# Side-chain changes in a minibinder against a Rotaria PB1 domain-containing protein

The target is a PB1 domain-containing protein from Rotaria.

Target sequence: MANQLDVLATIEANLQQAIQRKKPQEQIKTLKFEFDGQIRACCLSKSFTYSDLLQCIKKLFGHRILLSIDLIQCLFSRDNILRLSITNDEDLNKVLAISEINGSNKLNFLLIRKKSHIILLHLYC

Starting binder: SDDGKYYFYFELPDRDEDGNIITNTANIFYDADKDEIDFVLYFPKDSEELADRLLDIIERLFFN

This is the structural model for those sequences.
Amino acid sequence: MANQLDVLATIEANLQQAIQRKKPQEQIKTLKFEFDGQIRACCLSKSFTYSDLLQCIKKLFGHRILLSIDLIQCLFSRDNILRLSITNDEDLNKVLAISEINGSNKLNFLLIRKKSHIILLHLYC
Amino acid sequence: SDDGKYYFYFELPDRDEDGNIITNTANIFYDADKDEIDFVLYFPKDSEELADRLLDIIERLFFN
């Protein structure tokens, strides 16, 4: 009987068998997204742009995002306490700087549909 | 794998709060020549804890 722990152990063993030599650390960032009841994740190089972030979101959720990516708000989330909206490279660079200070290679994002009414965004502040 | 390029597809079983079976998937690409990993995980929110455990494994293997 395969259970969660057996599957995780199998994944680890297969990955370890494929790894030949360990390289210098911190070459990539892990991006985890929550959207519409789904968790999806991928990775990017540790120096990525806002355009790269949007392309990653489109890769992960393309079939579930029937509308333009412009209708989705992206929030960086840390410890379920800090939430920062990301709309450009300047916002992203602040998030990347926070990640480097904390030594974290994992970035958590929450994606939500934008309201058609800007007033609701002010209520979050 | 071809020329040090590996593709792994895993299904990870889980159950939601009502006991319904959830199918979680992981697609993992690894280029051993460049020591580069790429992956796409697809998990319902109810399986977030399992997704986090898999991400911890990936981090341990590739970021350390």
């Amino acid at each position: 009987m395969a259970n969660q722990l057996d599957v995780l152990a199998t994944i680890e063993a297969n990955l370890q068998q494929a790894i030949q030599r360990k390289k210098p650390q911190e070459q990539i960032k892990t991006l985890k997204f929550e959207f519409d009841g789904q968790i999806r994740a991928c990775c990017l190089s540790k120096s990525f742009t806002y355009s790269d972030l949007l392309q990653c979101i489109k890769k992960l959720f393309g079939h579930r995002i029937l509308l333009s990516i412009d209708l989705i708000q992206c929030l960086f989330s840390r410890d379920n306490i800090l939430r920062l909206s990301i709309t450009n490279d300047e916002d992203l660079n602040k998030v990347l700087a926070i990640s480097e200070i904390n030594g974290s290679n994992k970035l958590n994002f929450l994606l939500i549909r934008k309201k058609s009414h800007i007033i609701l965004l002010h209520l979050y502040c | 794998s071809d020329d040090g390029k590996y593709y792994f597809y895993f299904e990870l079983p889980d159950r939601d709060e009502d006991g319904n079976i959830i199918t979680n998937t992981a697609n993992i690409f690894y280029d051993a020549d460049k020591d580069e990993i790429d992956f796409v995980l697809y998990f319902p929110k109810d399986s977030e804890e399992l997704a986090d455990r898999l991400l911890d494994i990936i981090e341990r293997l590739f970021f350390n």

Every structure and binding outcome here comes from computation, not from experiment.

## Round 1: Y30P+F63L

Binder Y30, in strand 2, rests against target A18 and I19, and binder F63, in the helix, against target I28 and N105. The binder bearing Y30P+F63L is predicted to fall far below the parent sequence (the best design so far, here the starting one). No reliable complex emerges. Proline may disrupt the strand and leucine offers less surface than phenylalanine, but the two effects can't be separated.

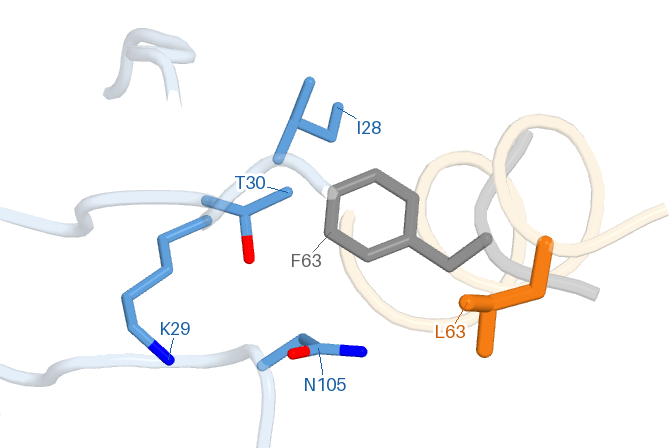
F63L, with the old side chain gray, the new one orange, and target I28, K29, T30 and N105 blue. The close-ups each come from a single predicted structure, whose polar contacts are dashed; the discussion ignores those that don't recur across predictions.

## Round 2: A32L

Binder A32 sits in a loop, grazing target A18 and Q20. A32L is predicted to leave binding about the same, so the parent sequence stays. Leucine does settle against target Q20, but covering a polar side chain at the rim probably earns little.

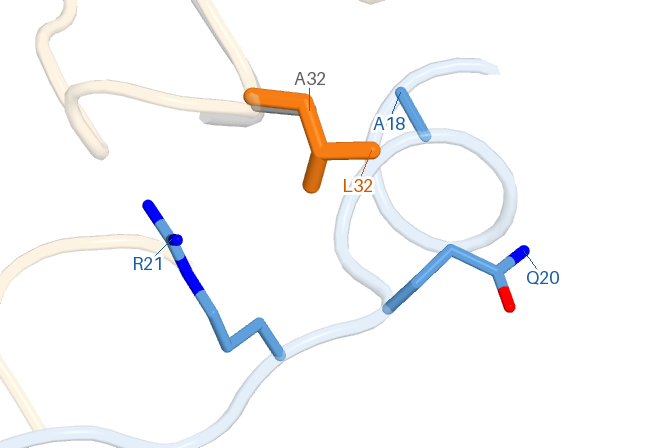
A32L beside target A18, Q20 and R21.

## Round 3: F10Y+E48D

Binder F10, in strand 1, contacts target I11. The binder's helical E48 forms a salt bridge with target K32, lies against I39 and sits near the like-charged E34. The predicted consequence of F10Y+E48D for complex formation is a large loss. The binder has no dependable placement. Burying a hydroxyl could be costly, as could shortening the acid that reaches target K32.

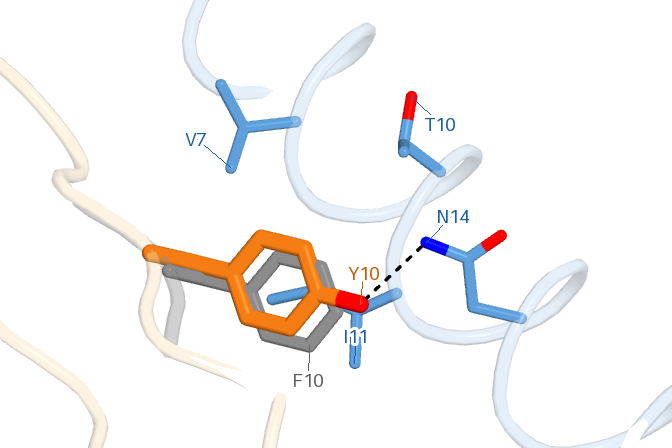
F10Y with target V7, T10, I11 and N14.

## Round 4: Y6W

Binder Y6, in strand 1, leans on target A18. With Y6W in place, the binder roughly matches the parent sequence in predicted binding, and the change is dropped. Tryptophan keeps that contact, and binder F10 picks up target L15. Either ring seems sufficient to cover an alanine.

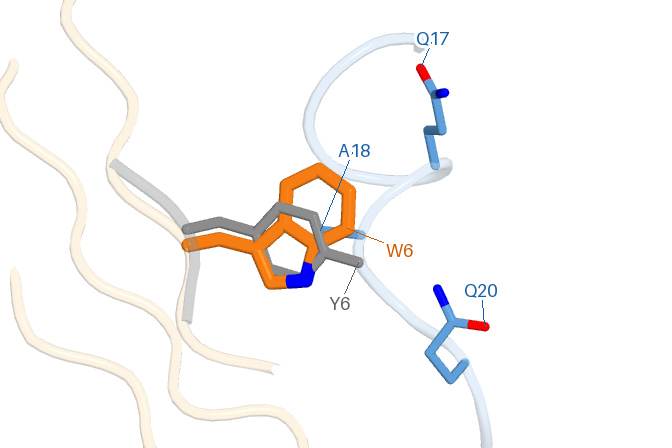
Y6W near target Q17, A18 and Q20.

## Round 5: P13D+F39Y

Binder P13, in strand 1, skims target Q4 and V7, while binder F39, in strand 3, nestles among target T30, A41, C42 and C43. What P13D+F39Y does to predicted binding is reduce it. The aspartate hardly reaches target Q4, the tyrosine now hydrogen-bonds to target T30, and binder L41 loses its packing against target A41. The hydroxyl may disturb a snug fit, though P13D could also be responsible.

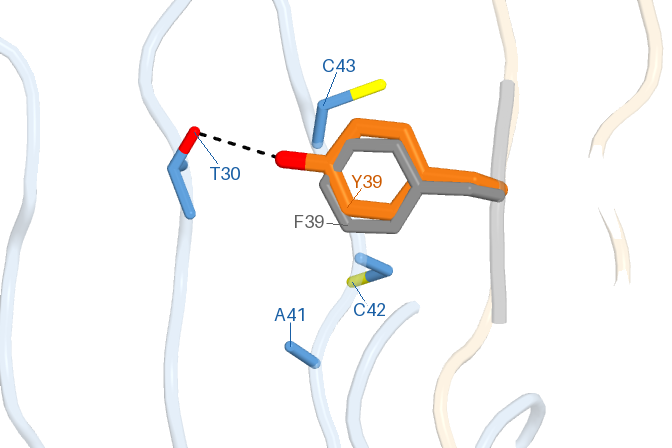
F39Y among target T30, A41, C42 and C43.

## Round 6: V40M+F62V

Binder V40, in strand 3, touches target L60, and binder F62, in the helix, touches target I19. The V40M+F62V variant is expected to bind more strongly, and it becomes the parent sequence.

Methionine spans target K59 and L60. Valine lies against target Q25 and I28, with its backbone hydrogen-bonding to R21 and Q25. Packing along the target helix also shifts, with binder F8 gaining target I19 and binder Y6 and Y30 losing A18. Longer reach at position 40, less bulk at 62, or both may improve the fit.

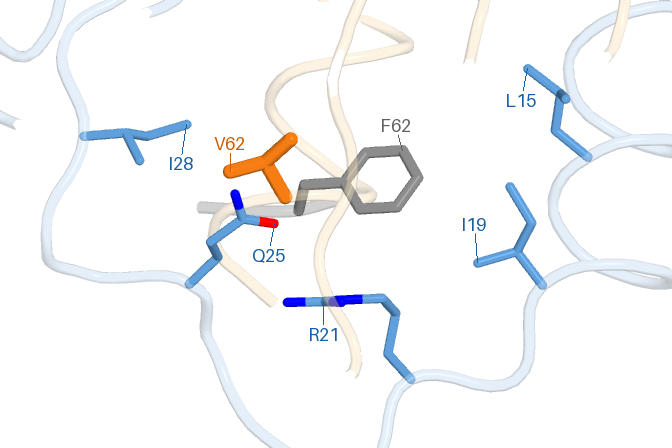
F62V with target L15, I19, R21, Q25 and I28.

## Round 7: Y30I+L41S

Binder Y30 now rests on target I19. Binder L41, in strand 3, meets target A41 through both packing and a backbone hydrogen bond. The binder bearing Y30I+L41S badly underperforms the parent sequence in the prediction, with no convincing bound arrangement. Serine may strip nonpolar cover from the paired strands, and losing the tyrosine ring may matter too.

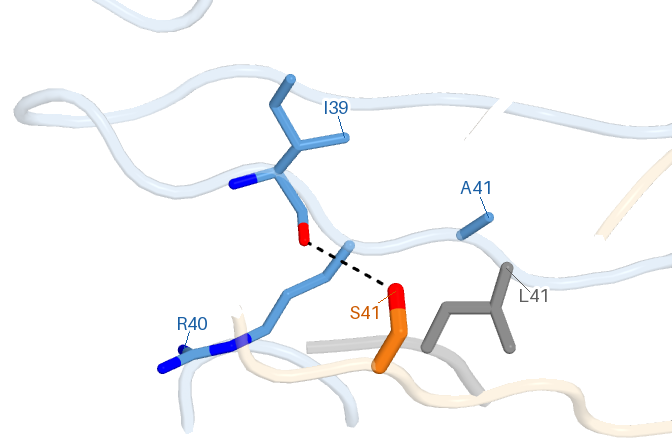
L41S opposite target I39, R40 and A41.

## Round 8: D35G+E59D

Binder D35, in strand 3, forms a salt bridge with target R21 and hydrogen bonds along R21, K22 and K23. The binder's helical E59 hydrogen-bonds to target T30. D35G+E59D is predicted to strengthen binding, and both changes carry forward.

Glycine trades the old contacts for a backbone hydrogen bond with target Q25, while the new aspartate only brushes target N105. Binder Y6 and F8 regain target A18 and N14, respectively. Glycine's flexibility may ease the backbone pairing, but neither change is tested alone.

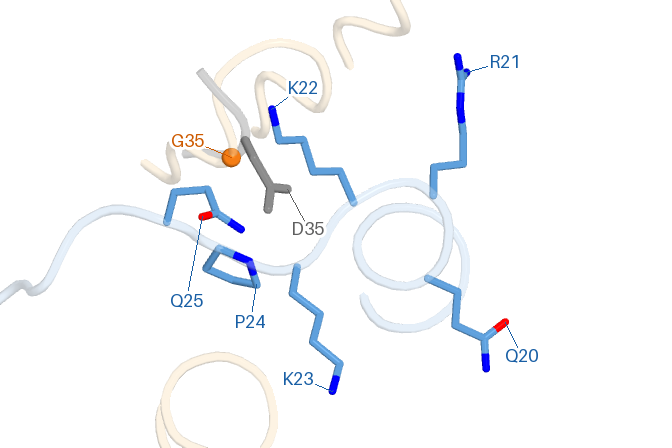
D35G alongside target Q20 through Q25.

## Round 9: Y42F

Binder Y42, in strand 3, lies against target R40 and L60. For complex formation, Y42F means a predicted gain, and it joins the parent sequence. The ring keeps the same partners, binder E48 adds packing against target K32, and binder D38 loses its salt bridge to target K59. Plausibly, leucine and the hydrocarbon stem of arginine prefer a ring with no hydroxyl to desolvate.

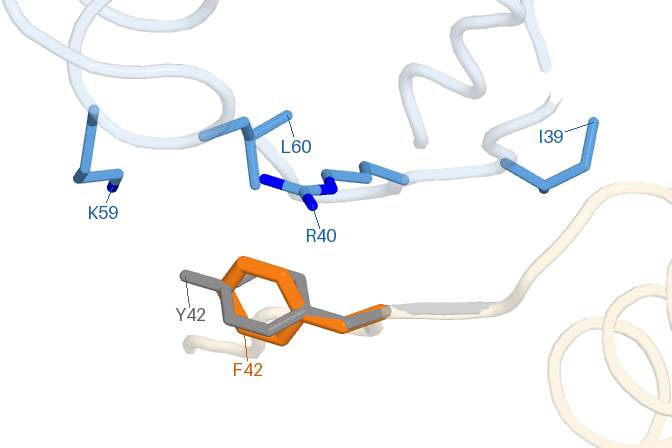
Y42F with target I39, R40, K59 and L60.

## Round 10: L41E+V62F

Binder L41 pairs with target A41, and binder V62 now contacts target P24 and I28. With L41E+V62F in place, the binder is predicted to trail the parent sequence by a wide margin. No trustworthy complex forms. A charge in the nonpolar strand junction is a likely problem, and the restored phenylalanine may also crowd its site.

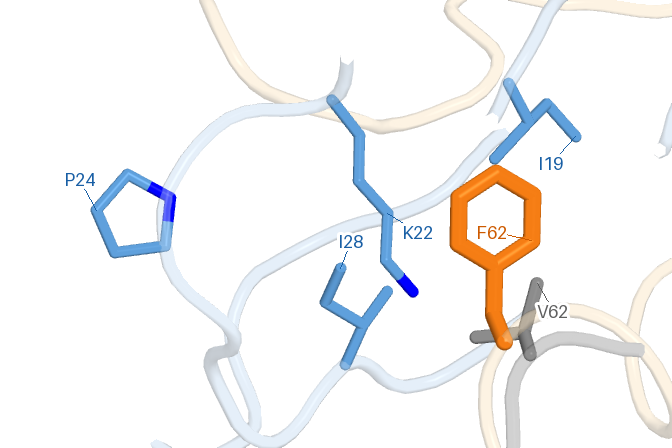
V62F near target I19, K22, P24 and I28.

## Round 11: M40P+F42Y

In binder strand 3, M40 covers target K59 and L60, and F42 covers target R40 and L60. What M40P+F42Y does to modelled binding is cut it sharply. Proline scarcely reaches target A41 and L60, and tyrosine holds only R40. Proline lacks a backbone NH and probably distorts the strand, while F42Y undoes the gain of round 9.

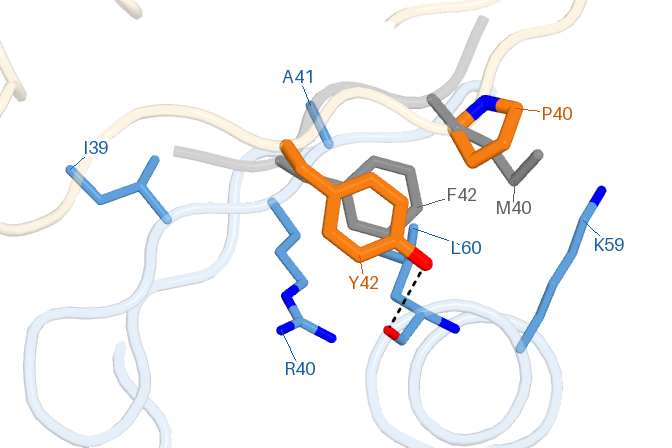
M40P and F42Y with target I39, R40, A41, K59 and L60.

## Round 12: D52R

Binder D52, in the helix, forms a salt bridge with target K32. The D52R variant is expected to bind far more weakly than the parent sequence. Its position on the target is uncertain, but the likely cause is simple: a bulky positive side chain replaces the lysine's negative partner.

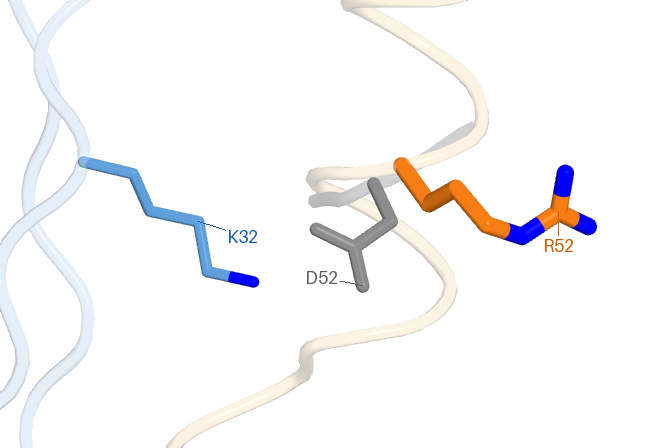
D52R laid onto the parent sequence's pose, beside target K32.

## Round 13: L61E

Binder L61, in the helix, sits against target E12, L15 and Q16. The binder bearing L61E falls far short of the parent sequence in predicted binding. Glutamate still touches target L15 and hydrogen-bonds to Q16, but brings its charge close to E12. Repulsion and the cost of partly burying an acid probably outweigh the new bond.

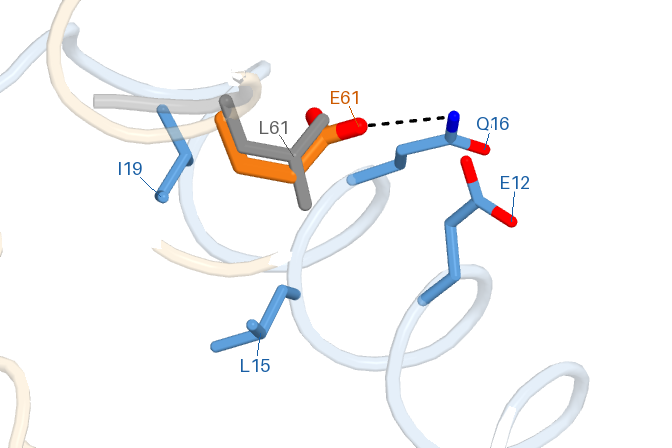
L61E facing target E12, L15, Q16 and I19.

## Round 14: D33E

Binder D33, in a loop, makes only glancing contact with target R21 and K22. D33E is predicted to leave binding essentially unchanged and is not kept. Glutamate just grazes target K22, and binder D38 regains its salt bridge to target K59. The acid's length seems unimportant at this edge.

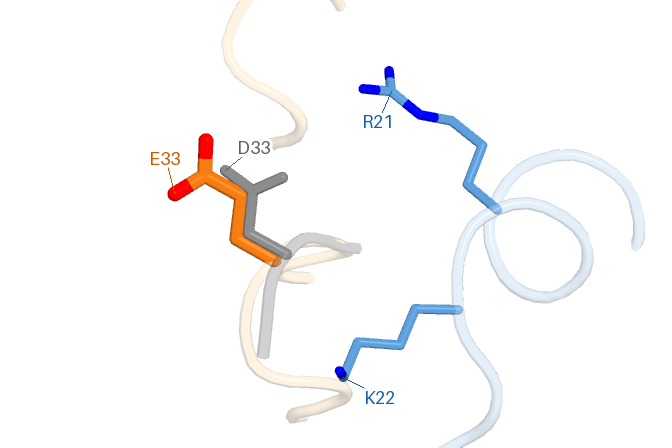
D33E near target R21 and K22.

## Round 15: E11H

Binder E11, in strand 1, hardly reaches target V7. The computed consequence of E11H for complex formation is a loss. Histidine is similarly remote, so local contacts don't explain the result. Farther away, binder F39 loses target A41, and binder K45 loses its salt bridge to target E34.

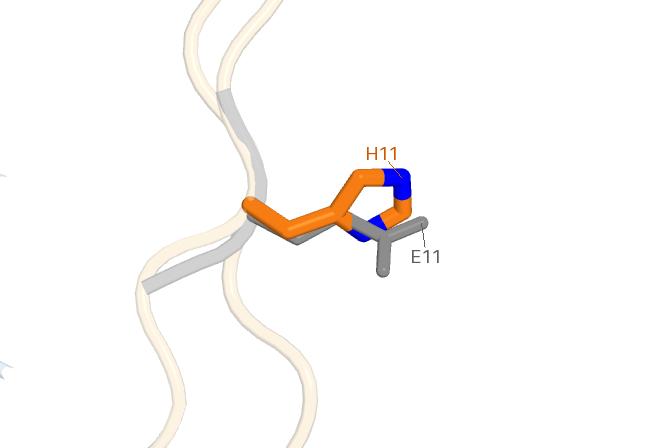
E11H, with no target residue close enough to draw.

## Round 16: L55W

Binder L55 projects from the helix between target T30, K32 and A41. With L55W in place, predicted binding drops far below that of the parent sequence. No credible bound structure results, most likely because tryptophan is too large for the space that leucine fills.

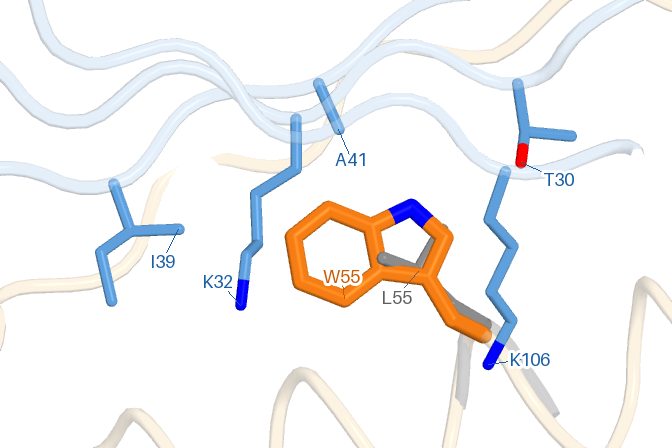
L55W among target T30, K32, I39, A41 and K106.

## Round 17: P44D

Binder P44 ends strand 3, lightly touching target G37, Q38 and I39. What P44D does to predicted binding is improve it, so the change is kept. Aspartate only skims target G37 and I39, and binder L12 loses packing against target L8 and I11. The contacts don't account for the gain, though a freer backbone might.

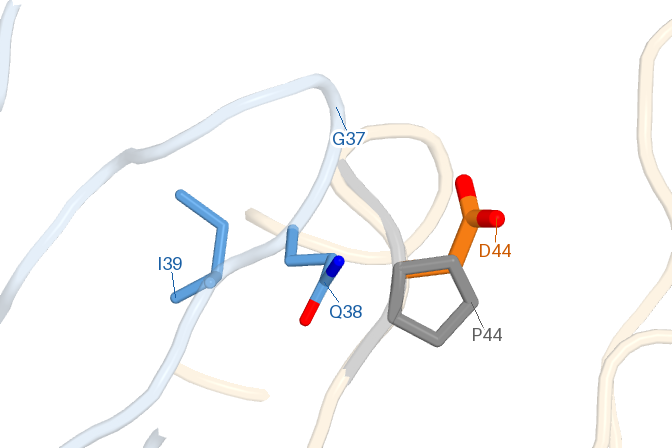
P44D beside target G37, Q38 and I39.

## Round 18: Y30D+G35W

Binder Y30 lies against target A18, I19 and P24 and hydrogen-bonds to the K22 backbone. Binder G35 pairs with the backbone of target Q25. The Y30D+G35W variant is expected to bind much more weakly than the parent sequence. It cannot be placed reliably. Aspartate removes a well-packed ring and tryptophan adds bulk at a close backbone approach, and either could be enough.

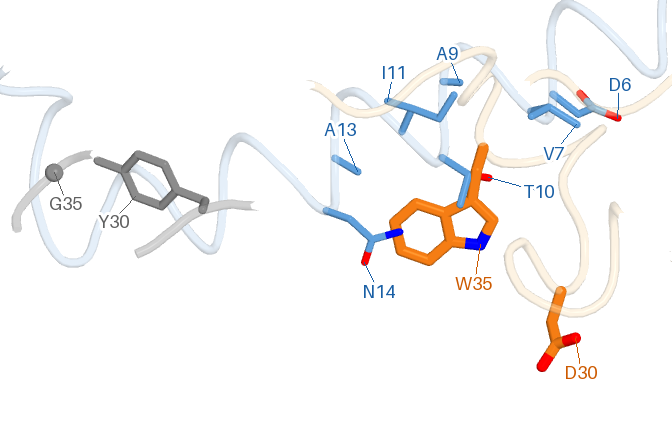
Y30D and G35W laid onto the parent sequence's pose, with target D6, V7, A9, T10, I11, A13 and N14.

## Round 19: D44P+L61K

Binder D44 grazes target G37 and I39, while binder L61 contacts target E12, L15 and Q16. The binder bearing D44P+L61K is predicted to underperform the parent sequence heavily.

Proline makes little contact. Lysine forms a salt bridge with target E12, hydrogen-bonds to Q16 and reaches I19, yet binder I37 loses target L15 and binder K45 loses target E34, as in round 13. Position 61 probably prefers a nonpolar side chain to either charge, although reversing P44D may share the blame.

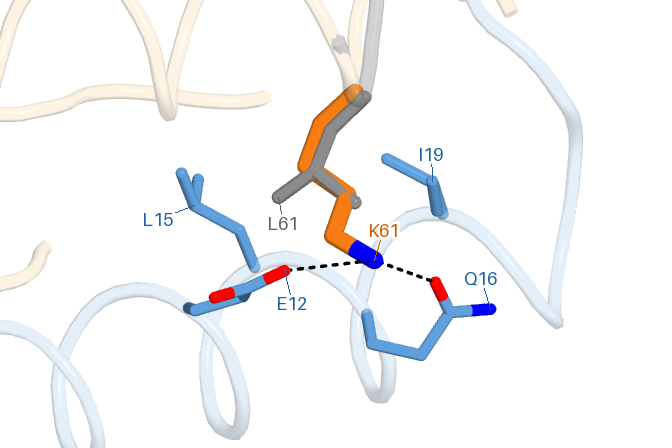
L61K facing target E12, L15, Q16 and I19.

## The resulting design

The best design is that of round 17, which carries D35G+V40M+Y42F+P44D+E59D+F62V. It is predicted to bind far better than the start, with a confidently modelled interface.

Final sequence: SDDGKYYFYFELPDRDEDGNIITNTANIFYDADKGEIDFMLFFDKDSEELADRLLDIIDRLVFN

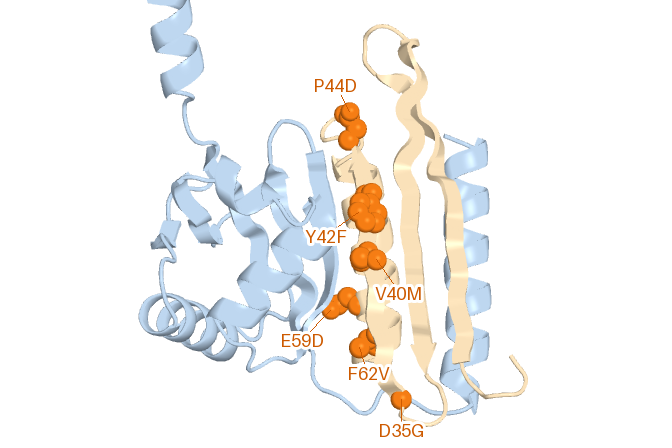
The whole final complex, with the target pale blue, the binder pale orange and side chains that differ from the start as orange spheres.

## What this target wants from a binder

The predictions favor a binder strand that pairs with the backbone of target G37, I39 and A41 and carries nonpolar side chains: binder F39, M40, L41, F42 and F43. Phenylalanine over tyrosine at 42 is the cleanest comparison, and aspartate is preferred to proline at 44.

On the binder helix, they favor leucine at 55 and 61 and an acid at 52 facing target K32. Binder aromatics at 6, 8, 10 and 30 cover the target helix. Binder G35, M40, D59 and V62 belong to the favored design, but each arrived in a pair, so their separate value is unknown.

The predictions argue against extra bulk at binder position 55, positive charge at 52, charge at 61 and histidine at 11. With less certainty, since the changes were paired, they also disfavor proline at 40, polar residues at 41, tyrosine at 10 or 39, and replacing Y30. The larger side chains tried at 6, 32 and 33 bring no predicted benefit.